Substitutions in a minibinder against ATP synthase subunit delta

The target is ATP synthase subunit delta from the Patescibacteria group, possibly a single domain of it.

Target sequence: MQTPTLLDVILKNTYIKSDLFRRVGLLKESLEHTFFSGHPHDASQDLFREFLREKGVEGSEDANMILEWGDIAGGFTDGNIHERLANLDAEIKEIPTIIVYIPMLFGAQEYKRLGAWFREQVSPRMVLDIKIDPSVAGGCAFVWKGIYHDFSFKNFMSKHEAELKEAIRIYGRPS

Starting binder sequence: MSKRTRRTLFRFMRRVLRRALSGSDDDEDRKVLSPMFALAYALLAASSGEESFDEAFDEAIEFHREIFRQ

Here is the predicted structure of the unmutated complex.
């Protein structure tokens, strides 16, 4: 049985690399504010809320997640914060990632569905590095292990035109 | 594009995927190709305007499960 790490807690609601870095950055700032202020640990939730209010992000999805993580990520002290954040950074560097080119922005729900599917099929910690590229019309492309894979419809047509035309002719007819 | 034509395209694209997977000697590479194919299908189907991305992605997941039910 494995005990969830702070990174695992963060990843439960974080599927996209940009979201991951933004949220981890906000967590780091909140922790530094708490411990450089000199306030007692028992007041750290109030200090987190105060910082988030001053930052202008109180009430946002990111801020609400940071407050929840503060309760779960207990055990930060002024003596261990740098070591624990360095360990988190090291774990983040080892996250399986894939670069995905899509032609338009998705909403949060679509990224969650896609990310969850990748975690089910590829790796439970996988994070998507989304790049918007309108030139990849009618599909997507991705980079995995440094190799570019073109899954655009145009590429499928150019490589498989005769077979695709035959399949459309046979299976595309009305019944 | 009709639903029947889109399903025919998905079955064709599934056949192409199987050929690509047979050329891979790395199980992790095979695992990545399948969800990328589902994404590509969902984006293509949604661009027709007849389905949402969620509907198209559900179809792609179901076809994926048919392929890899072994």
């Amino acid at each position: 049985m494995q005990t969830p790490t702070l990174l695992d807690v963060i990843l439960k609601n974080t599927y996209i690399k940009s979201d991951l870095f933004r949220r981890v950055g906000l967590l780091k700032e909140s922790l530094e504010h708490t411990f450089f202020s000199g306030h007692p640990h028992d007041a750290s939730q109030d200090l987190f809320r105060e910082f988030l209010r001053e930052k202008g992000v109180e009430g946002s999805e990111d801020a609400n997640m940071i407050l929840e993580w503060g309760d779960i990520a207990g055990g930060f002290t002024d003596g261990n914060i740098h070591e624990r954040l360095a360990n988190l950074d090291a774990e983040i560097k080892e996250i399986p990632t894939i670069i995905v080119y899509i032609p338009m922005l998705f909403g949060a729900q679509e990224y969650k569905r896609l990310g969850a599917w990748f975690r089910e099929q590829v790796s439970p910690r996988m994070v998507l590095d989304i790049k918007i590229d309108p030139s990849v019309a009618g599909g997507c492309a991705f980079v995995w292990k440094g190799i570019y894979h073109d899954f655009s419809f145009k590429n499928f047509m150019s490589k498989h035109e005769a077979e695709l035309k035959e399949a459309i002719r046979i299976y595309g007819r009305p019944s | 594009m009709s639903k029947r034509t889109r399903r025919t395209l998905f079955r064709f694209m599934r056949r192409v995927l199987r050929r690509a997977l047979s050329g891979s000697d790395d199980d992790e590479d095979r695992k990545v190709l399948s969800p990328m194919f589902a994404l590509a299908y969902a984006l293509l189907a949604a661009s027709s305007g007849e389905e949402s991305f969620d509907e198209a992605f559900d179809e792609a997941i179901e076809f994926h499960r048919e392929i890899f039910r072994q």

All structures and effects described here were predicted by computer models, and none was measured in the laboratory.

The first variant combined F37Y in the binder's second helix with F57E in its third, and predicted binding was greatly reduced. F37 had only grazed the target's F151, whereas F57 had rested against target residues R113, L114 and W117. The variant could not be placed reliably on the target. Putting a charge in that largely nonpolar site was the likelier problem, although the substitutions were not separated.

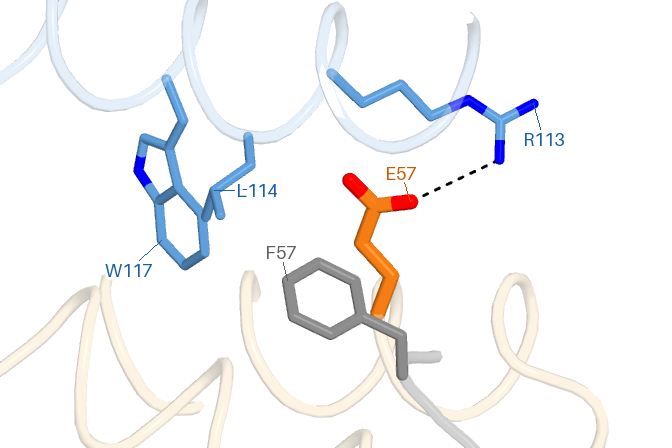
F57E beside target residues R113, L114 and W117, with the old side chain in gray, the new one in orange and the target's residues in blue. Only one of the repeated predictions is pictured each time, with dashes for its possible hydrogen bonds; only those that persist from model to model count as bonds in the text.

Together, F12I, V32A and M36G were predicted to impair binding. F12, in the first helix, had lain along the target's H160, E163, L164 and A167. In the second helix, V32 had touched the target's V122, F142 and W144, and M36 had reached a hydrophobic cluster including V100, F118 and F151. No trustworthy binding arrangement emerged, plausibly because every substitution removed nonpolar bulk.

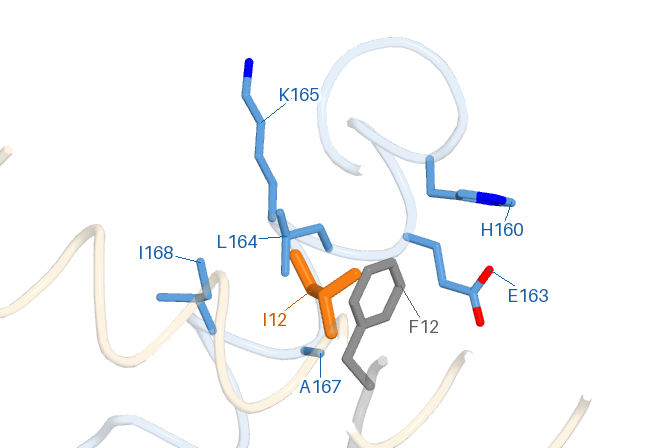
F12I, with the variant overlaid on the earlier design's pose, near target residues H160, E163, L164 and A167.

Predicted binding also fell with D26N and M36F. The first removed the charge with which the binder's loop residue D26 had paired with target K145, and the second put a rigid ring in the hydrophobic cluster. The binder's position was again too uncertain for new contacts to be read.

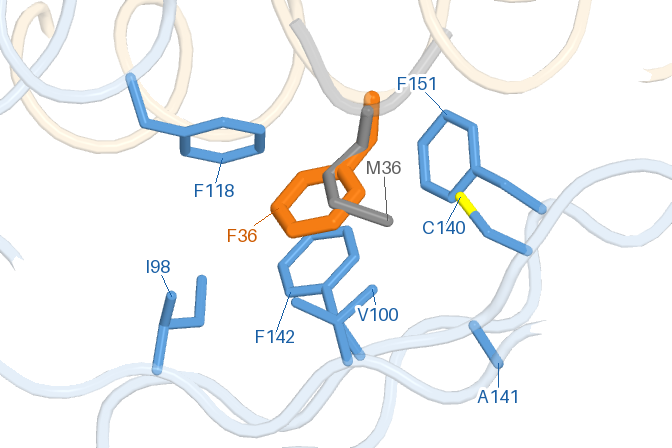
M36F among target residues I98, V100, F118, F142 and F151.

M36F alone was predicted to impair binding as well. The phenylalanine kept methionine's partners and added the target's I98, but the binder's D29 lost its hydrogen bond to target W144. A flexible methionine may fit this pocket in a way that a ring cannot without disturbing its neighbours. The starting sequence remained the working design.

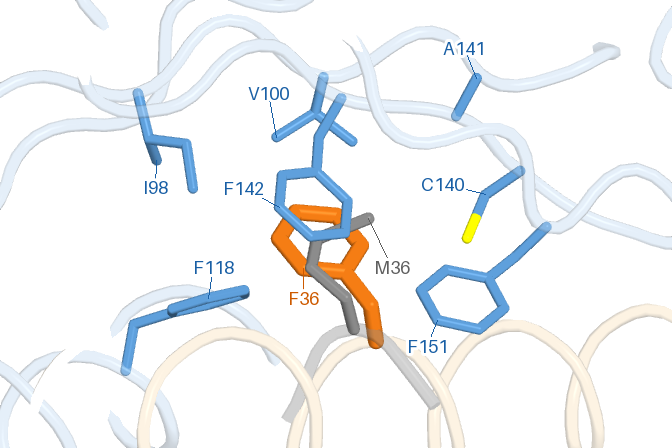
M36F as a single substitution, with target residues V100, F118, C140, F142 and F151.

The next variant carried L9V in the first helix and P35V and L44F in the second. It was predicted to improve binding greatly and became the working design. Position 9 shifted from the target's L164 to I168, V35 added target W117 to proline's contacts with F118 and Q121, and F44 met target F153 as leucine had. The binder's R4 also gained a hydrogen bond to the backbone of target Y171, and its V32 reached target F118. Proline cannot donate a backbone hydrogen bond, so replacing it may have steadied the helix, but the gain could not be assigned to any one substitution.

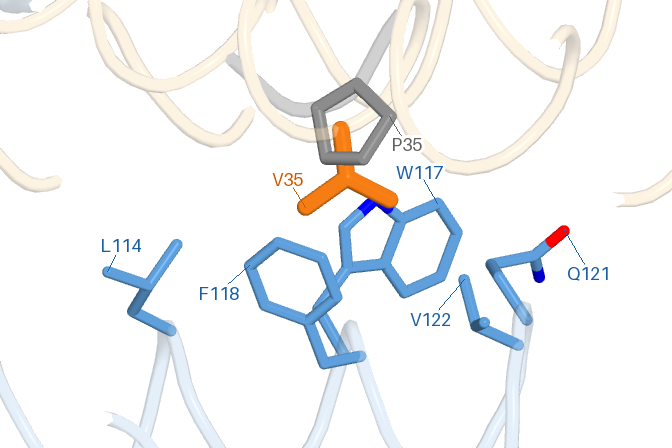
P35V next to target residues W117, F118 and Q121.

With V32A, predicted binding was reduced. Valine had sat among the target's F118, V122, F142 and W144, and alanine reached only W144. The binder's R15 also lost its salt bridge to target E163. A methyl group was probably too small to fill this aromatic hollow.

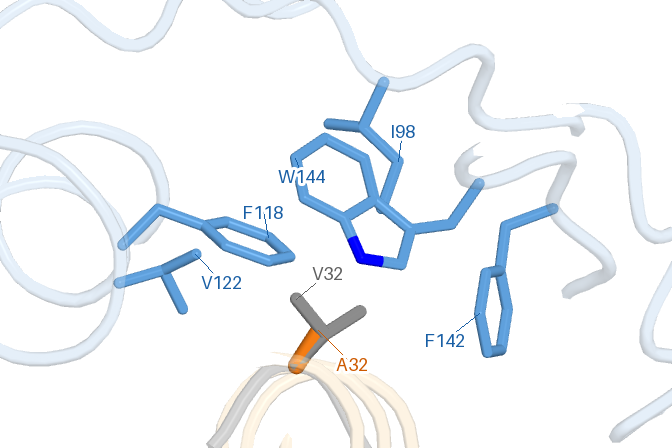
V32A with target residues F118, V122, F142 and W144.

Pairing R15N with F57R was predicted to impair binding. N15, in the first helix, gave up the salt bridge to target E163. R57 still touched target W117, but lost L114 and brought a positive charge close to the target's R113, while the binder's F53 came away from target F106 and E110. Repulsion and lost hydrophobic contact around position 57 could explain the result, though R15N may have contributed.

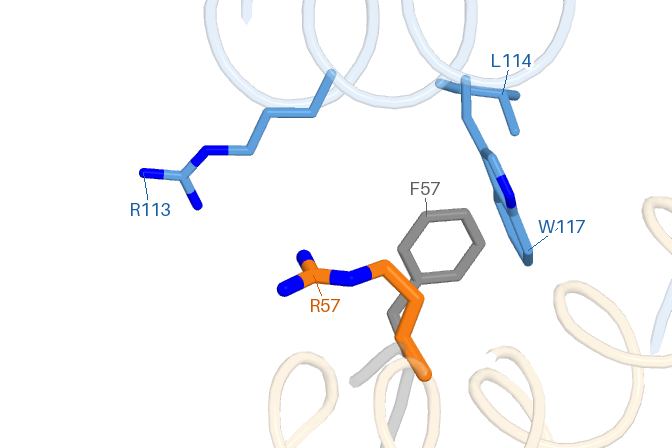
F57R alongside target residues R113, L114 and W117.

G23E, at the end of the first helix, left predicted binding essentially unchanged. Neither glycine nor glutamate made lasting contact with the target, so the new charge had no partner. It was not kept.

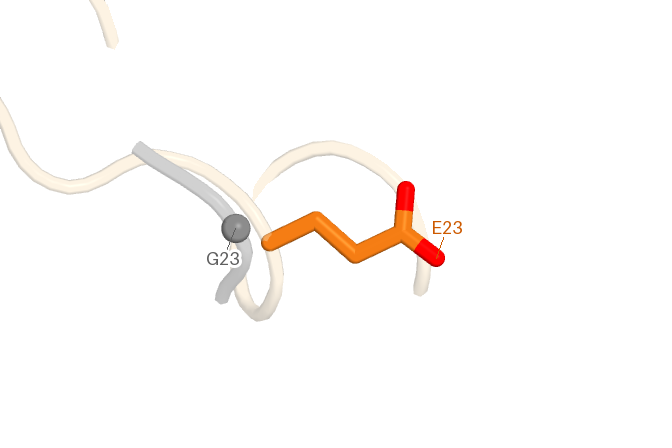
G23E, with no target residue near enough to be drawn.

M36F was then made in the working design that included V9, V35 and F44, and it was predicted to impair binding severely. The ring retained methionine's contacts and added target C140, yet the binder's V32 lost target F118 and its A40 lost target F151. Once more, gaining a partner at position 36 came with losses nearby, suggesting that the ring wedged the helix out of its preferred fit.

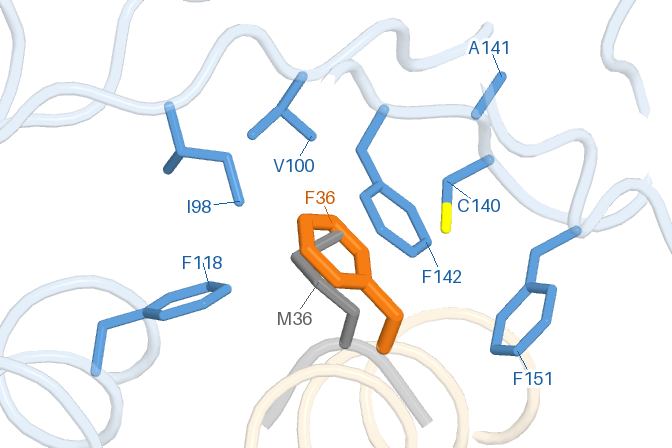
M36F surrounded by target residues I98, V100, F118, C140, F142 and F151.

Predicted binding was improved by S47E, farther along the second helix, and this substitution was carried forward. Serine had scarcely reached the target's G138, whereas glutamate formed a hydrogen bond to its backbone. The binder's D29 also settled against target K145. The longer side chain probably helped by spanning the gap to a loop whose backbone could donate a hydrogen bond.

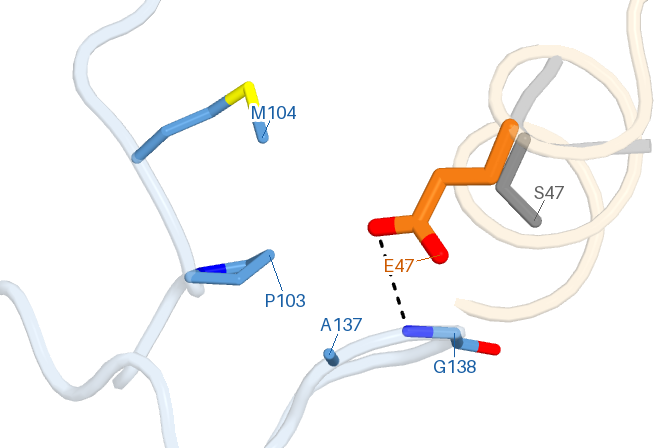
S47E near target residues P103, M104, A137 and G138.

A variant with V16D and L43V was predicted to improve binding, and it became the working design. In the first helix, V16 had touched the target's F156 and H160; aspartate gave up F156 but formed a salt bridge with K159 and a hydrogen bond with H160. In the second helix, V43 kept leucine's contacts with target F106 and G139 and added P103 and G138. The binder's T8 and V9 also met target L164, although its D54 lost a hydrogen bond involving the backbone at target R113. Charge pairing and a closer fit to the loops were both plausible causes, and their shares remained unknown.

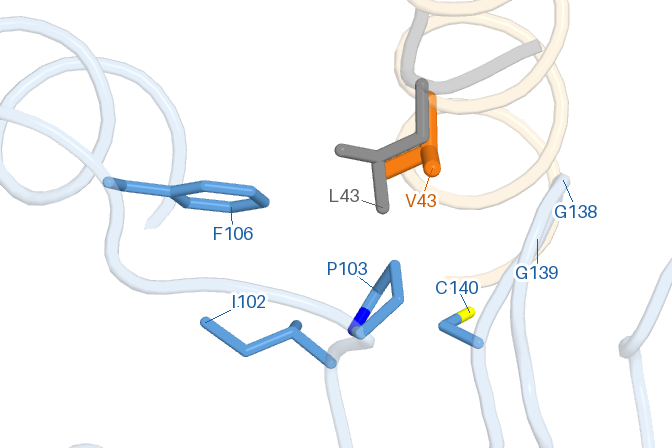
L43V against target residues P103, F106, G138 and G139.

D29S, early in the second helix, made no appreciable difference to predicted binding and was set aside. Serine kept the hydrogen bond to target W144 but lost the contact and salt bridge with K145. The binder's D26 and E28 also paired with that lysine, which may have made this charge dispensable.

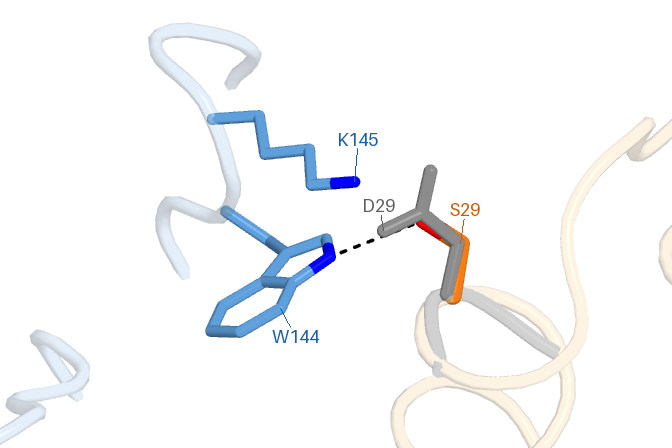
D29S beside target residues W144 and K145.

Predicted binding was about the same with R15Q and E28D, so neither was retained. Q15 lost the salt bridge to target E163, and the binder's F12 lost target H160. The shorter D28, in the second helix, no longer reached the target's W144 or K145 and only brushed V122. These salt bridges seemed to add little, which pointed to F57R as the likelier culprit in the earlier pairing with R15N.

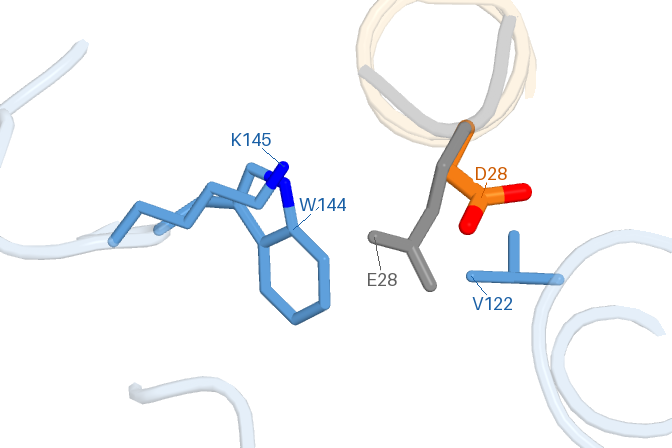
E28D with target residues V122, W144 and K145.

Combining T8E in the first helix with R65N in the third also left predicted binding largely unchanged, and the working design stood. Position 8 traded the target's L164 for I168, while N65 lost arginine's contact with target W117 and its salt bridge to E120. New contacts, from the binder's V9 to target F153 and its A38 to target W117, may have offset the losses.

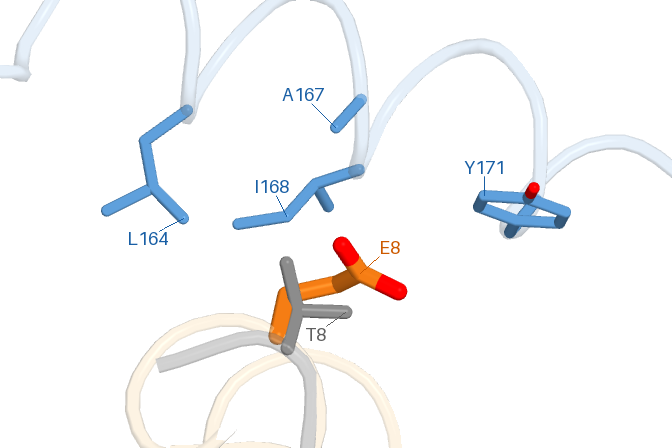
T8E near target residues L164, A167, I168 and Y171.

R4S with I61E had no clear effect on predicted binding and was not adopted. Near the binder's N-terminus, S4 preserved the hydrogen bond to the backbone of target Y171 but lost arginine's other contact with that residue. In the third helix, E61 still lay against target W117 and added a salt bridge to R113. Against this, the binder's V35 lost target Q121, its R65 lost W117, and its D54 came close to the like-charged target E110, so gains and losses may have cancelled.

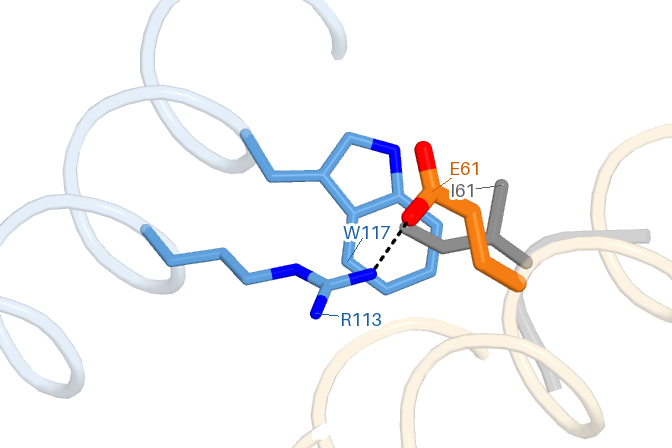
I61E next to target residues R113 and W117.

The substitutions D26E, L39E and F57L together were predicted to impair binding sharply. E26 lost the salt bridge to target K145. L39, in the middle of the second helix, had nestled against the target's F106, L114 and C140; glutamate lost F106 and left a charge beside the other two. L57 kept target R113 and W117 but no longer reached L114. Burying a carboxylate without a partner was probably costly, though the other substitutions could have shared the blame.

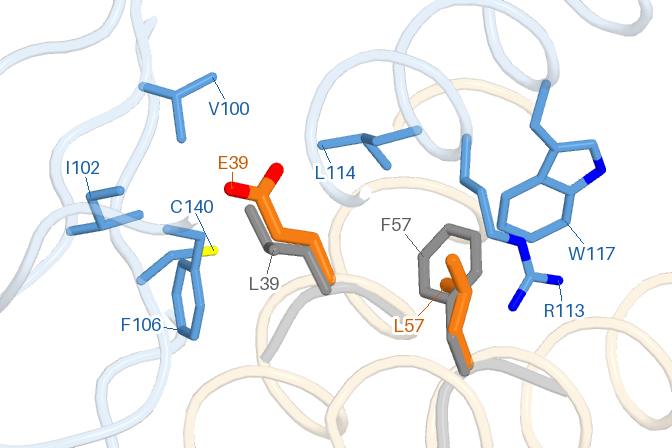
L39E and F57L with target residues F106, R113, L114, W117 and C140.

With V9T, predicted binding held steady, and valine was kept. Threonine, similar in shape but more polar, stayed against target F156 and lost L164. The binder's T8 gained target I168 and its M13 gained target F153, suggesting that the first helix could compensate with small adjustments.

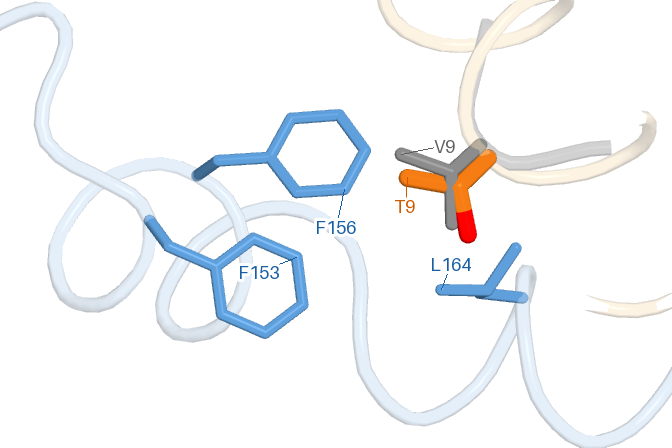
V9T near target residues F153, F156 and L164.

E28M and D29Y together produced no real change in predicted binding and were not carried forward. M28 kept glutamate's contacts with the target's V122 and W144, while Y29 lay against target W144 and H149 and formed a hydrogen bond to the histidine. The salt bridges from binder positions 26, 28 and 29 to target K145 all disappeared. This edge of the interface apparently accepted nonpolar and aromatic contacts in place of charge pairs.

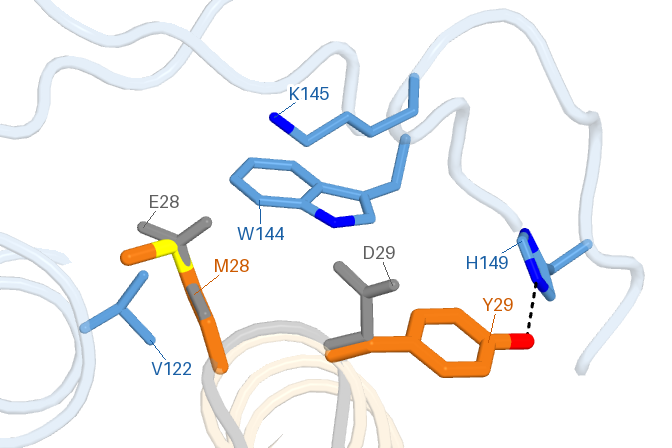
E28M and D29Y beside target residues V122, W144, K145 and H149.

The best design overall carried L9V, V16D, P35V, L43V, L44F and S47E. Its interface was modelled with confidence, and its predicted binding was greatly improved over the start.

Final binder sequence: MSKRTRRTVFRFMRRDLRRALSGSDDDEDRKVLSVMFALAYAVFAAESGEESFDEAFDEAIEFHREIFRQ

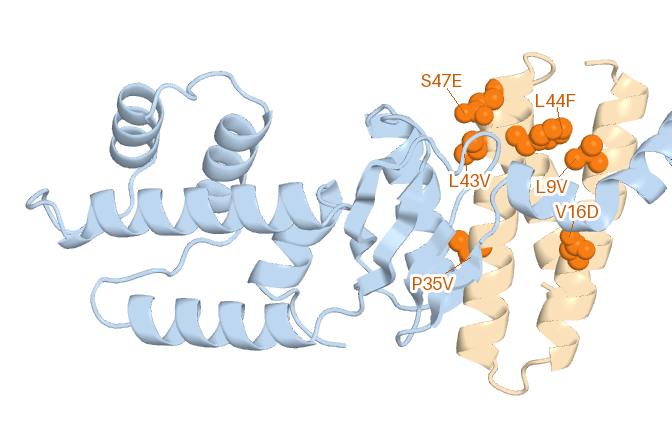
The whole final complex, with the target in pale blue, the binder in pale orange and the side chains that differ from the start as orange spheres.

The predictions favor a binder whose second helix fills the target's hydrophobic surface with closely sized side chains. The clearest evidence supported valine over alanine at binder position 32, among target F118, V122, F142 and W144, and methionine over phenylalanine at 36, near target I98, V100 and F151. Variants with several substitutions also supported keeping binder F12 against target L164, L39 against F106 and L114, and F57 against L114 and W117. Valines at binder positions 35 and 43 and phenylalanine at 44 belonged to favorable combinations, without individual proof.

Around that core, the models favor a glutamate at binder position 47 that reaches the backbone of target G138 and, less certainly, an aspartate at 16 facing target K159 and H160. Binder positions 4, 8, 9, 15, 23, 28, 29, 61 and 65 tolerated the changes made in variants with unchanged predicted binding, and salt bridges to target K145, E120 and E163 appeared expendable. The predictions argue against shrinking the core side chains, placing a rigid ring at binder position 36, introducing charge at 39 or 57, and probably leaving a proline at 35.